Side-chain swaps in a minibinder against HypA

The target is the hydrogenase maturation factor HypA from Rhodobacter capsulatus.

Target sequence: MHEMSIVEGIRTAIEEAARANGFAKVTRVRLEIGRLAGVERAALDFAFDVVLRGSLAEGAAVQIIDLPGQAACFDCGKTVEIEHRLDICPECGGTRLLVQGGDEMRIKDLEVL

Starting binder: VRRVDIEEDLGGFEQAEEDLIELARRQRDFRVAREFEEEFEAIARRFGARRRRFTRAEREEYRAALVELFLRLLAQ

Predicted starting complex, target first:
């Protein structure tokens, strides 16, 4: 499952950060997830429960910060906001869109003890 | 409680590559789609895209390099 792989990456990053920064417990994970990243929230929540069990981040609160979708339109030359990868340009109706933002997934920060 | 910043991107690299291939196919530039598909791997190796997580800045640089290749192929 895509969301399981995401959270496995998150666990690895948290463990690396713990070694580098000397913390032993994570109480909150803040994530930035793009609107176009294709992440299902319920699946992500499930993956957090399963993957972080037994880790220093078990039971951490999860905060999702939603990032807007952005695309360059090669038909009209404008940068536009889109909701889905298959959207057409809301300005001109063109279909030649290249995603420029809103497909990222990253940890913004951790709250730790 | 203290806050620790992390600057690692957790995904999206293969999507940019696929987006550009699909864009070429939608325009019926099948030569560009094929050549891009053959050539982007050198850029991926230069950035280490298959071996590590990127920062936001590295992801933006990688995407820019892919677009530069794509535009060069369109101009031929």
């Amino acid at each position: 499952m895509h969301e399981m792989s995401i959270v496995e990456g998150i666990r690895t990053a948290i463990e690396e950060a713990a070694r580098a920064n000397g913390f032993a417990k994570v109480t909150r994970v803040r994530l930035e997830i793009g609107r176009l990243a294709g992440v299902e929230r319920a699946a992500l929540d499930f993956a957090f429960d399963v993957v972080l069990r037994g880790s220093l981040a078990e039971g951490a609160a999860v905060q999702i910060i939603d990032l807007p979708g952005q695309a360059a339109c090669f038909d009209c030359g404008k940068t536009v906001e889109i909701e889905h990868r298959l959207d057409i340009c809301p300005e001109c109706g063109g279909t030649r869109l290249l995603v420029q933002g809103g497909d990222e997934m990253r940890i913004k920060d951790l709250e730790v003890l | 409680v203290r806050r620790v910043d992390i600057e690692e991107d957790l995904g999206g690299f293969e999507q940019a590559e696929e987006d550009l291939i699909e864009l070429a196919r939608r325009q019926r530039d099948f030569r560009v789609a094929r050549e891009f598909e053959e050539e982007f791997e050198a850029i991926a190796r230069r950035f280490g895209a298959r071996r590590r997580r990127f920062t936001r800045a590295e992801r933006e640089e990688y995407r820019a390099a892919l677009v530069e290749l794509f535009l060069r192929l369109l101009a031929q």

None of these binders has been made or tested, so every structure and every effect on binding is a prediction.

1. With D5V/D19V, the binder's predicted hold on the target loosens. In the starting design, D5 on the binder's first strand sits near the like-charged target D109, while D19 on its first helix forms a salt bridge with target R85. Valine can neither repel the one nor pair with the other. The variant has no reliable pose, so we can only infer that losing the bridge may outweigh any relief. The starting design remains the current lead.

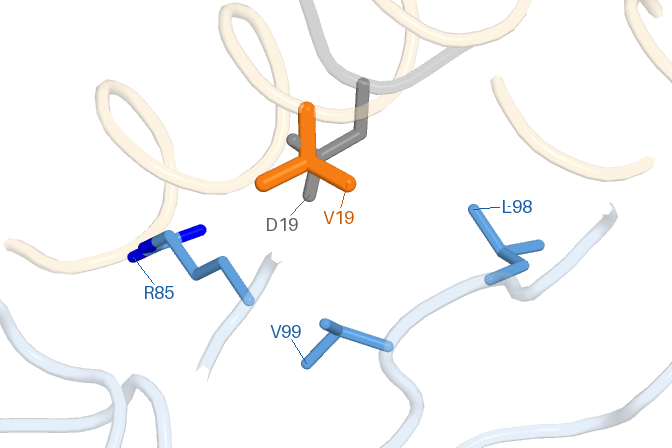
D19V is shown with target R85, L98 and V99, with the old side chain in gray, the new one in orange and target residues in blue. Dashes in these pictures mark polar contacts in a single prediction; the discussion ignores those that don't recur across predictions.

2. The predicted affinity conferred by Q27M exceeds that of the current lead. Q27, on the binder's first helix, hydrogen-bonds to target R96, whereas methionine rests against that residue. Arginine has a hydrocarbon stem beneath its charged tip, which may make a flexible nonpolar neighbor more useful than a polar one. Q27M is carried forward.

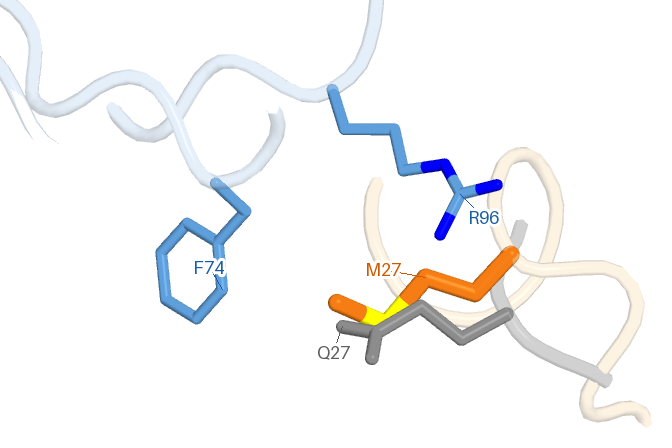
Q27M is shown beside target F74 and R96.

3. Under D5P/G11I, the interface is expected to become stronger. Proline removes the binder's negative charge near target D109 and only grazes that residue and K108. In a binder loop, G11 hardly reaches target M105, but isoleucine settles against both M105 and target I6. Binder R63 also gains contact with target Q100. Less repulsion and more buried nonpolar surface could each contribute, and both swaps are kept.

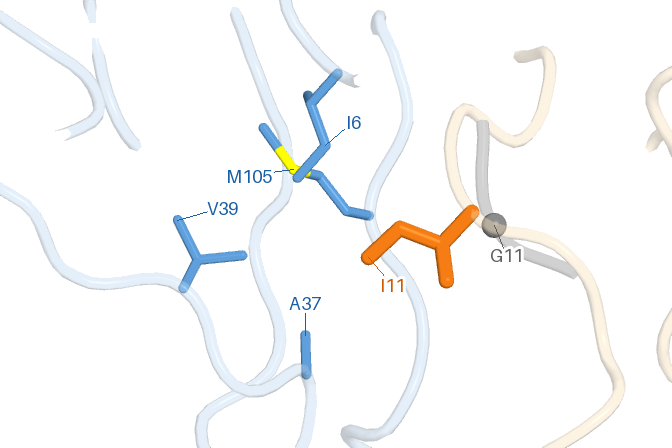
G11I is shown with target I6, A37, V39 and M105.

4. As a result of V4R/L10V/D19N, predicted affinity decreases sharply. In the current lead, binder V4 lies against target F23 and V112, and the binder's loop residue L10 nestles among target I6, I10, M105, R106 and I107. The swaps bring a charge to the first site, shorten the side chain at the second, and neutralize the partner of target R85. Any of these could hurt, but the variant cannot be placed with confidence. It is dropped.

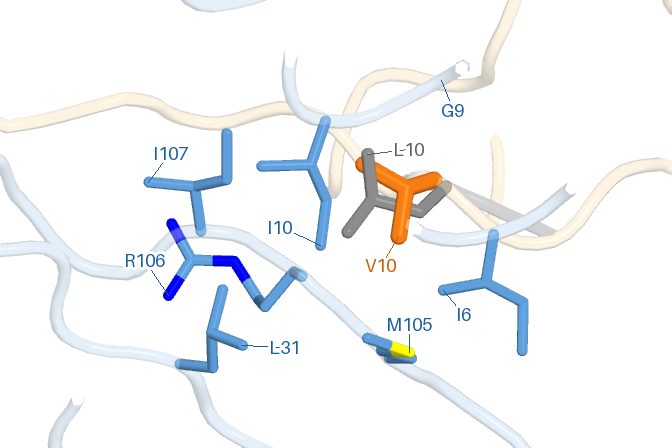
L10V is shown among target I6, I10, M105, R106 and I107.

5. With I6A/D19I, the modelled hold loosens greatly. Binder I6, just past the first strand, normally covers target I107 and L110, and alanine offers much less surface for that job. Isoleucine at binder position 19 cannot form the salt bridge to target R85. No dependable pose emerges to test either explanation, and the current lead stands.

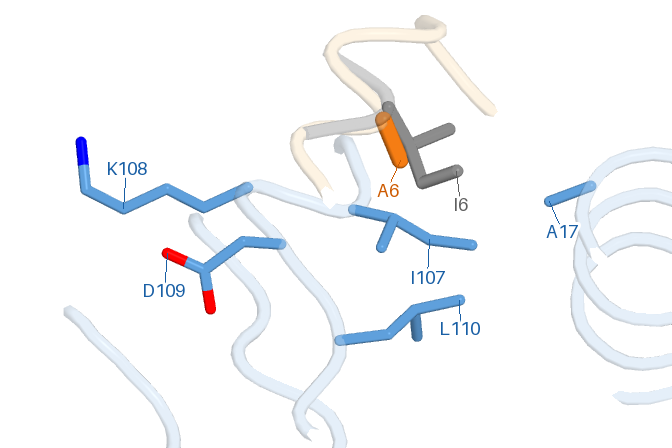
The binder's I6A is shown with target A17, I107, K108, D109 and L110.

6. The computed affinity conferred by V4I/A16I far exceeds that of the current lead. Binder I4 retains valine's contacts with target F23 and V112 and its backbone hydrogen bond to target L110, while also reaching target N21. On the binder's first helix, I16 brushes target D103, where alanine has no steady contact, and M27 gains contact with target F74. A fuller fit at position 4 is a plausible reason, though the swaps are not separated here. Both are carried forward.

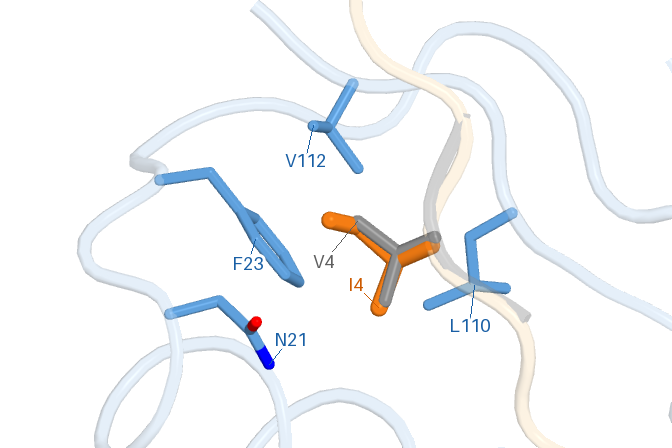
V4I is shown with target N21, F23, L110 and V112.

7. Under E8L/L20V/R63K, the interface is predicted to become much weaker. Position 8, on the binder's second strand, keeps its backbone bond to target I107. On the first helix, L20 leans on target L98, which the shorter valine scarcely reaches. On the third helix, lysine preserves R63's salt bridge to target D103, but replaces a hydrogen bond to the target V99 backbone and packing against Q100 with a bond to the Q100 backbone. Shorter reach at positions 20 and 63 may be the cost, and the variant is discarded.

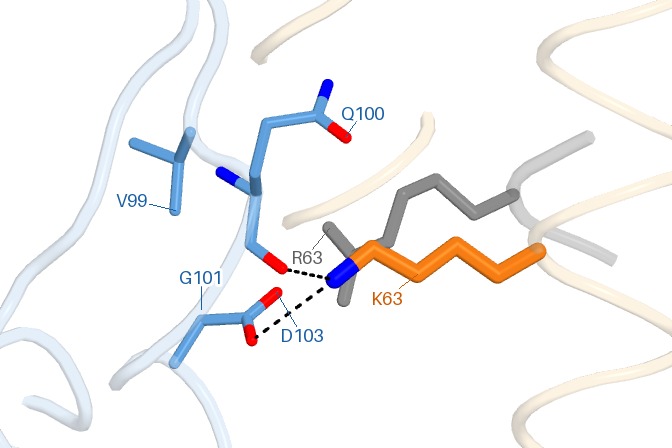
R63K is shown with target V99, Q100, G101 and D103.

8. As a result of L10V/L20H, computed affinity falls steeply. Binder V10 keeps the backbone bond to target M105 but loses leucine's contacts with target I6 and R106, and neighboring I11 loses touch with target A37. Histidine at binder position 20 still meets target L98. The contacts therefore point toward an underfilled site around position 10. Neither swap is kept.

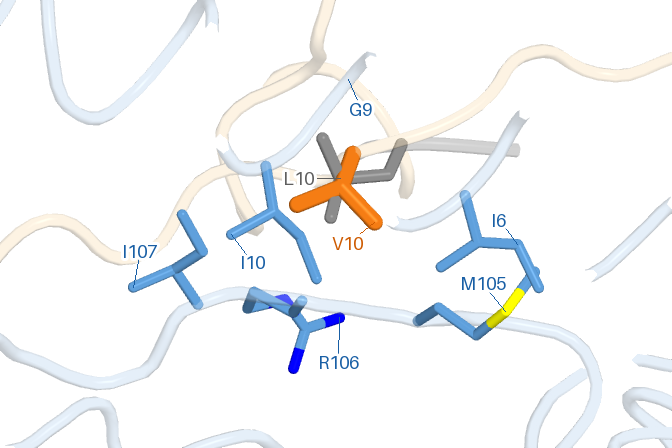
L10V is shown with target I6, G9, I10, M105, R106 and I107.

9. With D19E/M27A, the predicted hold becomes far looser. Glutamate keeps the charge that binder D19 presents to target R85 but carries it farther out, and alanine removes most of the side chain that M27 lays against target F74. Altered bridge geometry or lost nonpolar contact could be responsible, although the variant's pose is too uncertain to say. The current lead is unchanged.

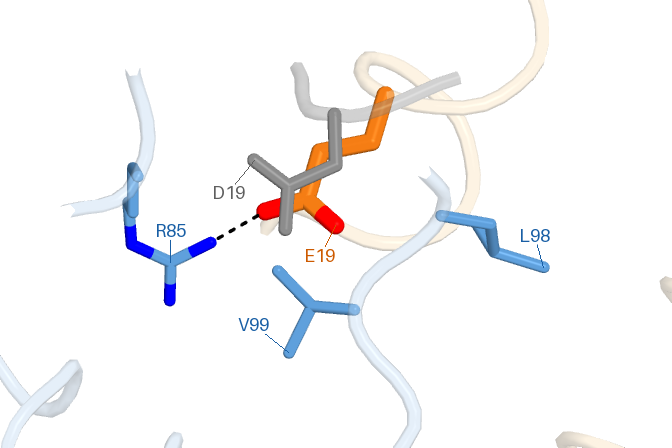
D19E is shown with target R85, L98 and V99.

10. The predicted affinity conferred by I4V/E7A trails that of the current lead by a wide margin. Valine at binder position 4 touches the same target residues as isoleucine. The visible change is on the second strand, where E7 makes backbone hydrogen bonds with target R106, I107 and K108, while alanine merely skims R106. Binder E8 also loses its backbone bond, and L10 parts from target I6 and I107. This suggests that side-chain swaps can unsettle the pairing of backbones. The variant is set aside.

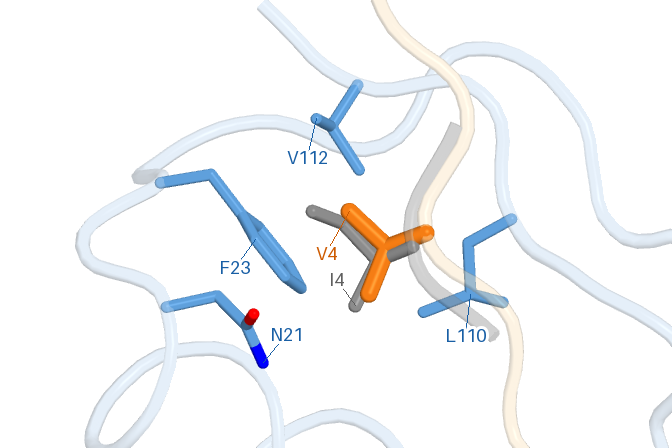
I4V is shown with target N21, F23, L110 and V112.

11. Under R3W/I16N, the modelled interface becomes much weaker. R3, on the binder's first strand, forms salt bridges with target D109 and E111 despite the nearby positive target R30. Tryptophan spreads across these residues and target R28 and L110, but has no charge to pair. Binder N16, like isoleucine, only grazes target D103. Broader contact may be a poor substitute for salt bridges, though the new polarity at position 16 could also matter. Both swaps are dropped.

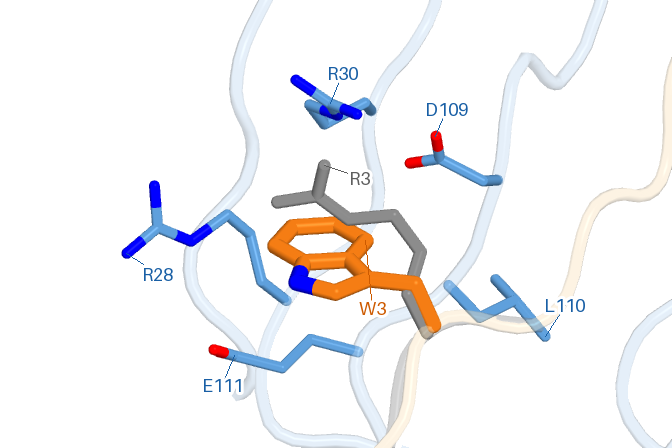
R3W is shown with target R28, R30, D109, L110 and E111.

12. As a result of L20Q/R53E/E60S, expected affinity decreases greatly. The binder's loop residue R53 pairs with target E16 in the current lead, so reversing its charge would set acid against acid. Glutamine replaces the leucine facing target L98, while binder E60 has only a glancing contact with target Q100 to lose. The first two swaps are the likelier causes, but there is no trustworthy pose to confirm it. The current lead stays.

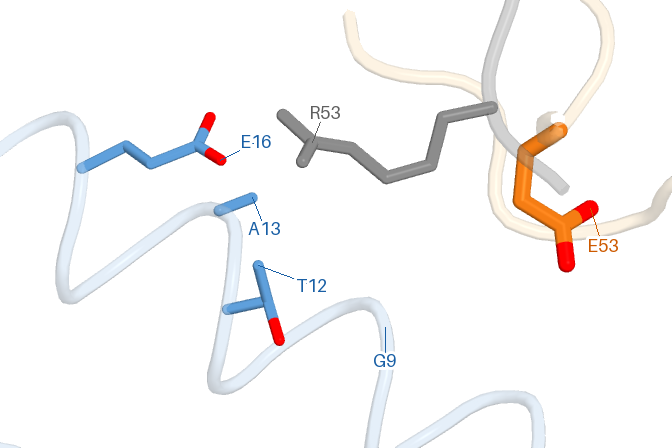
R53E is shown near target G9, T12, A13 and E16, with the variant laid onto the earlier design's pose.

13. With E7D/V67T, the predicted hold tightens. The shorter acid at binder position 7 preserves the backbone bonds, no longer sits near the like-charged target E32, and gains a salt bridge to target R106. On the third helix, position 67 stays in faint contact with target L98. Binder R56 also gains a bridge to target E104, and R59 a hydrogen bond to the target D103 backbone. Better charge placement is a reasonable reading, and the swaps go forward together.

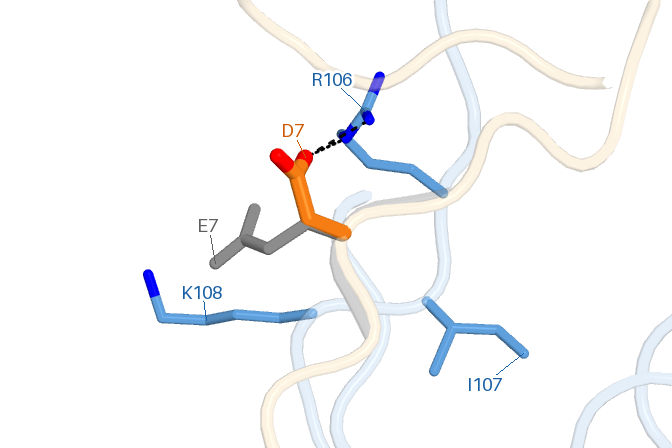
E7D is shown with target R106, I107 and K108.

14. The computed affinity conferred by R3K/R56Y trails that of the current lead. Lysine at binder position 3 remains near target R30 but loses the bridges to target D109 and E111. On the third helix, tyrosine trades R56's bridges to target E32 and E104 for a hydrogen bond and packing with E104. Binder D7 also loses its backbone bonds to target I107 and K108. These losses apparently outweigh removing a positive charge beside target R106, and neither swap is retained.

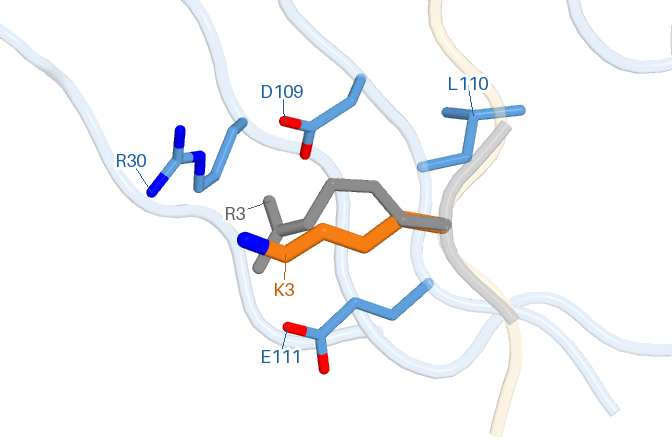
R3K is shown with target R30, D109, L110 and E111.

15. Under L10V/L20H/E41R, the interface is expected to become far weaker. Binder V10 again falls short of target I6 and R106, and this time H20 has no lasting target contact. Position 41, on the second helix, stays clear of the target before and after. The first helix also loses contacts with target R85, F74 and T95, for which new contacts from binder R53 to target A13 and binder F70 to target L98 seem not to compensate. The variant is dropped.

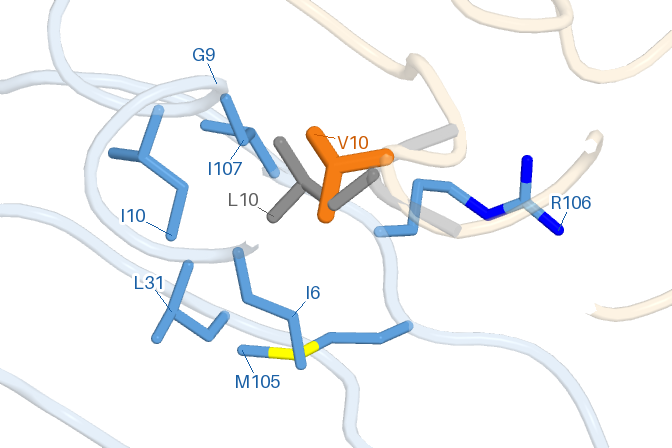
L10V is shown among target I6, I10, L31, M105, R106 and I107.

16. As a result of D7S/L23F, predicted affinity drops sharply. Serine at binder position 7 keeps the backbone bonds to target I107 and K108 but loses the salt bridge and hydrogen bond with R106. On the first helix, phenylalanine adds target L97 to leucine's contacts with F74, R96 and L98. Binder R56, however, loses its bridges to target E32 and E104. Lost charge pairing may explain the result, though the bulkier ring could contribute. The current lead stands.

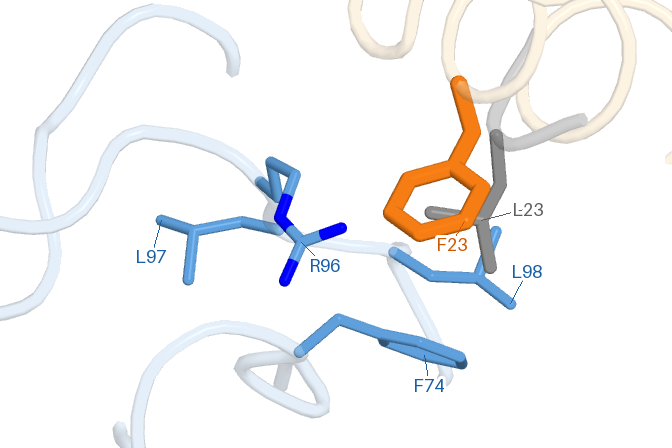
L23F is shown with target F74, R96, L97 and L98.

17. With E8L/L20H/T55N, the modelled hold tightens. Binder L8 keeps the backbone bond to target I107, H20 lies against target L98 as leucine does, and loop position 55 gives up a light touch on target R106. Binder R56 loses its bridge to target E104. These contacts do not explain the gain, but the outcome suggests that E8L and L20H fared badly earlier because of the accompanying swaps, notably L10V in variants 8 and 15. All three swaps are carried forward.

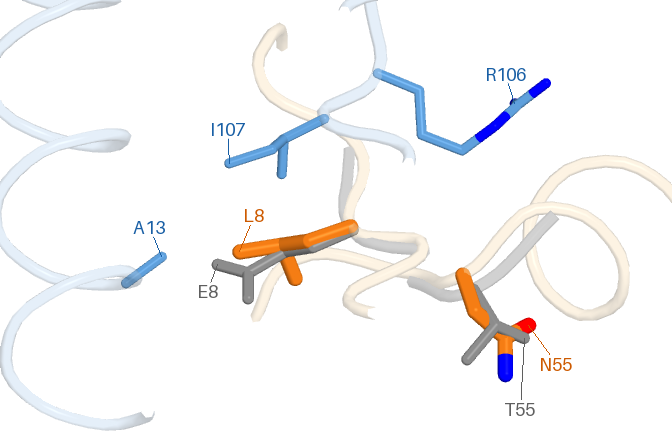
E8L and T55N are shown with target A13, R106 and I107.

18. The predicted affinity conferred by D29N/F30P/E39Q roughly equals that of the current lead. These positions lie in the binder's second helix and the loop before it, and none engages the target steadily in either design. That probably explains why even a proline and the removal of charges make little difference. The swaps are not adopted.

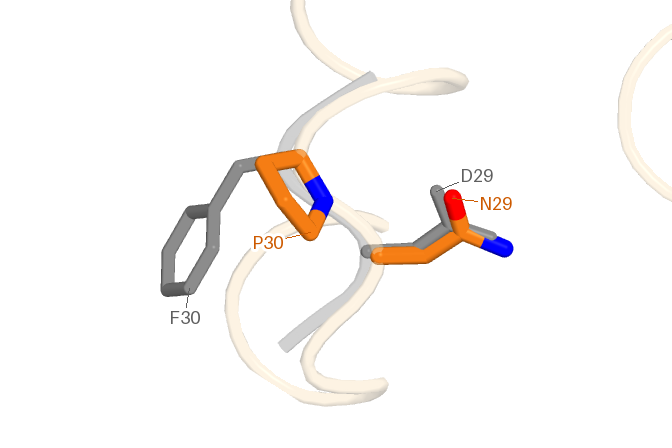
D29N and F30P are shown, with no target residue close enough to draw.

19. Under I16E/R63M, the computed interface becomes much weaker. Binder R63 pairs with target D103 and hydrogen-bonds to the target backbone at V99 and Q100, whereas methionine makes no steady contact. Glutamate at binder position 16 puts a negative charge beside that same D103, and binder R59 loses its bond to the D103 backbone. Both swaps plausibly work against this acidic site, and neither is kept.

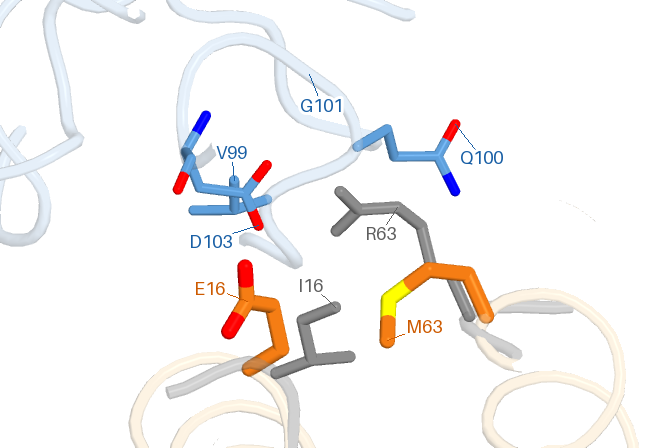
R63M and I16E are shown with target V99, Q100, G101 and D103.

The best design overall is variant 17, which carries V4I/D5P/E7D/E8L/G11I/A16I/L20H/Q27M/T55N/V67T. It is predicted to bind far better than the starting design, and its interface is modelled with confidence.

Final sequence: VRRIPIDLDLIGFEQIEEDHIELARRMRDFRVAREFEEEFEAIARRFGARRRRFNRAEREEYRAALTELFLRLLAQ

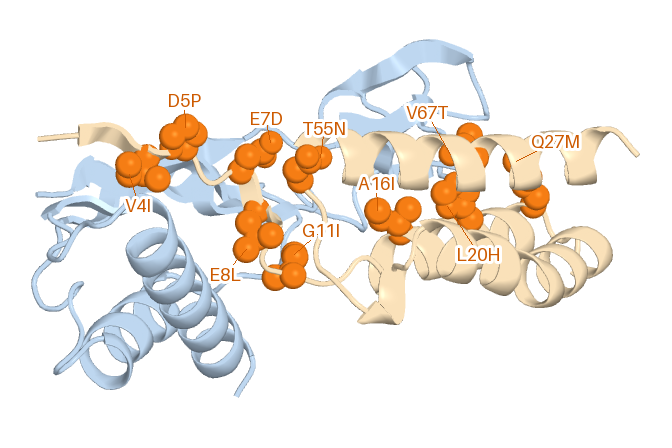
The final complex is shown with the target in pale blue, the binder in pale orange and the side chains that differ from the start as orange spheres.

The predictions favor a binder whose N-terminal strands and loops pair backbone to backbone with the target strand from M105 to V112, supported by sizeable aliphatic side chains. These are isoleucine at binder position 4 against target F23 and V112, isoleucine at 6 against I107 and L110, and leucine at 10 and isoleucine at 11 against target I6 and M105. At a second patch, binder L23 and M27 cover target F74 and R96, while leucine or histidine at position 20 can reach target L98. Of the swaps kept, only Q27M is tested alone, so the other preferences are inferred from combinations.

Around these patches, the predictions favor matched charges: aspartate at binder positions 7 and 19 for target R106 and R85, arginine at 3 for target D109 and E111, and arginine at 63 for target D103 and the nearby backbone. They disfavor variants that shrink the nonpolar anchors, remove these salt bridges or add an acid facing target D103 or E16. Even swaps that preserve charge call for care, since a side chain's length and shape appear to decide which partners it can reach.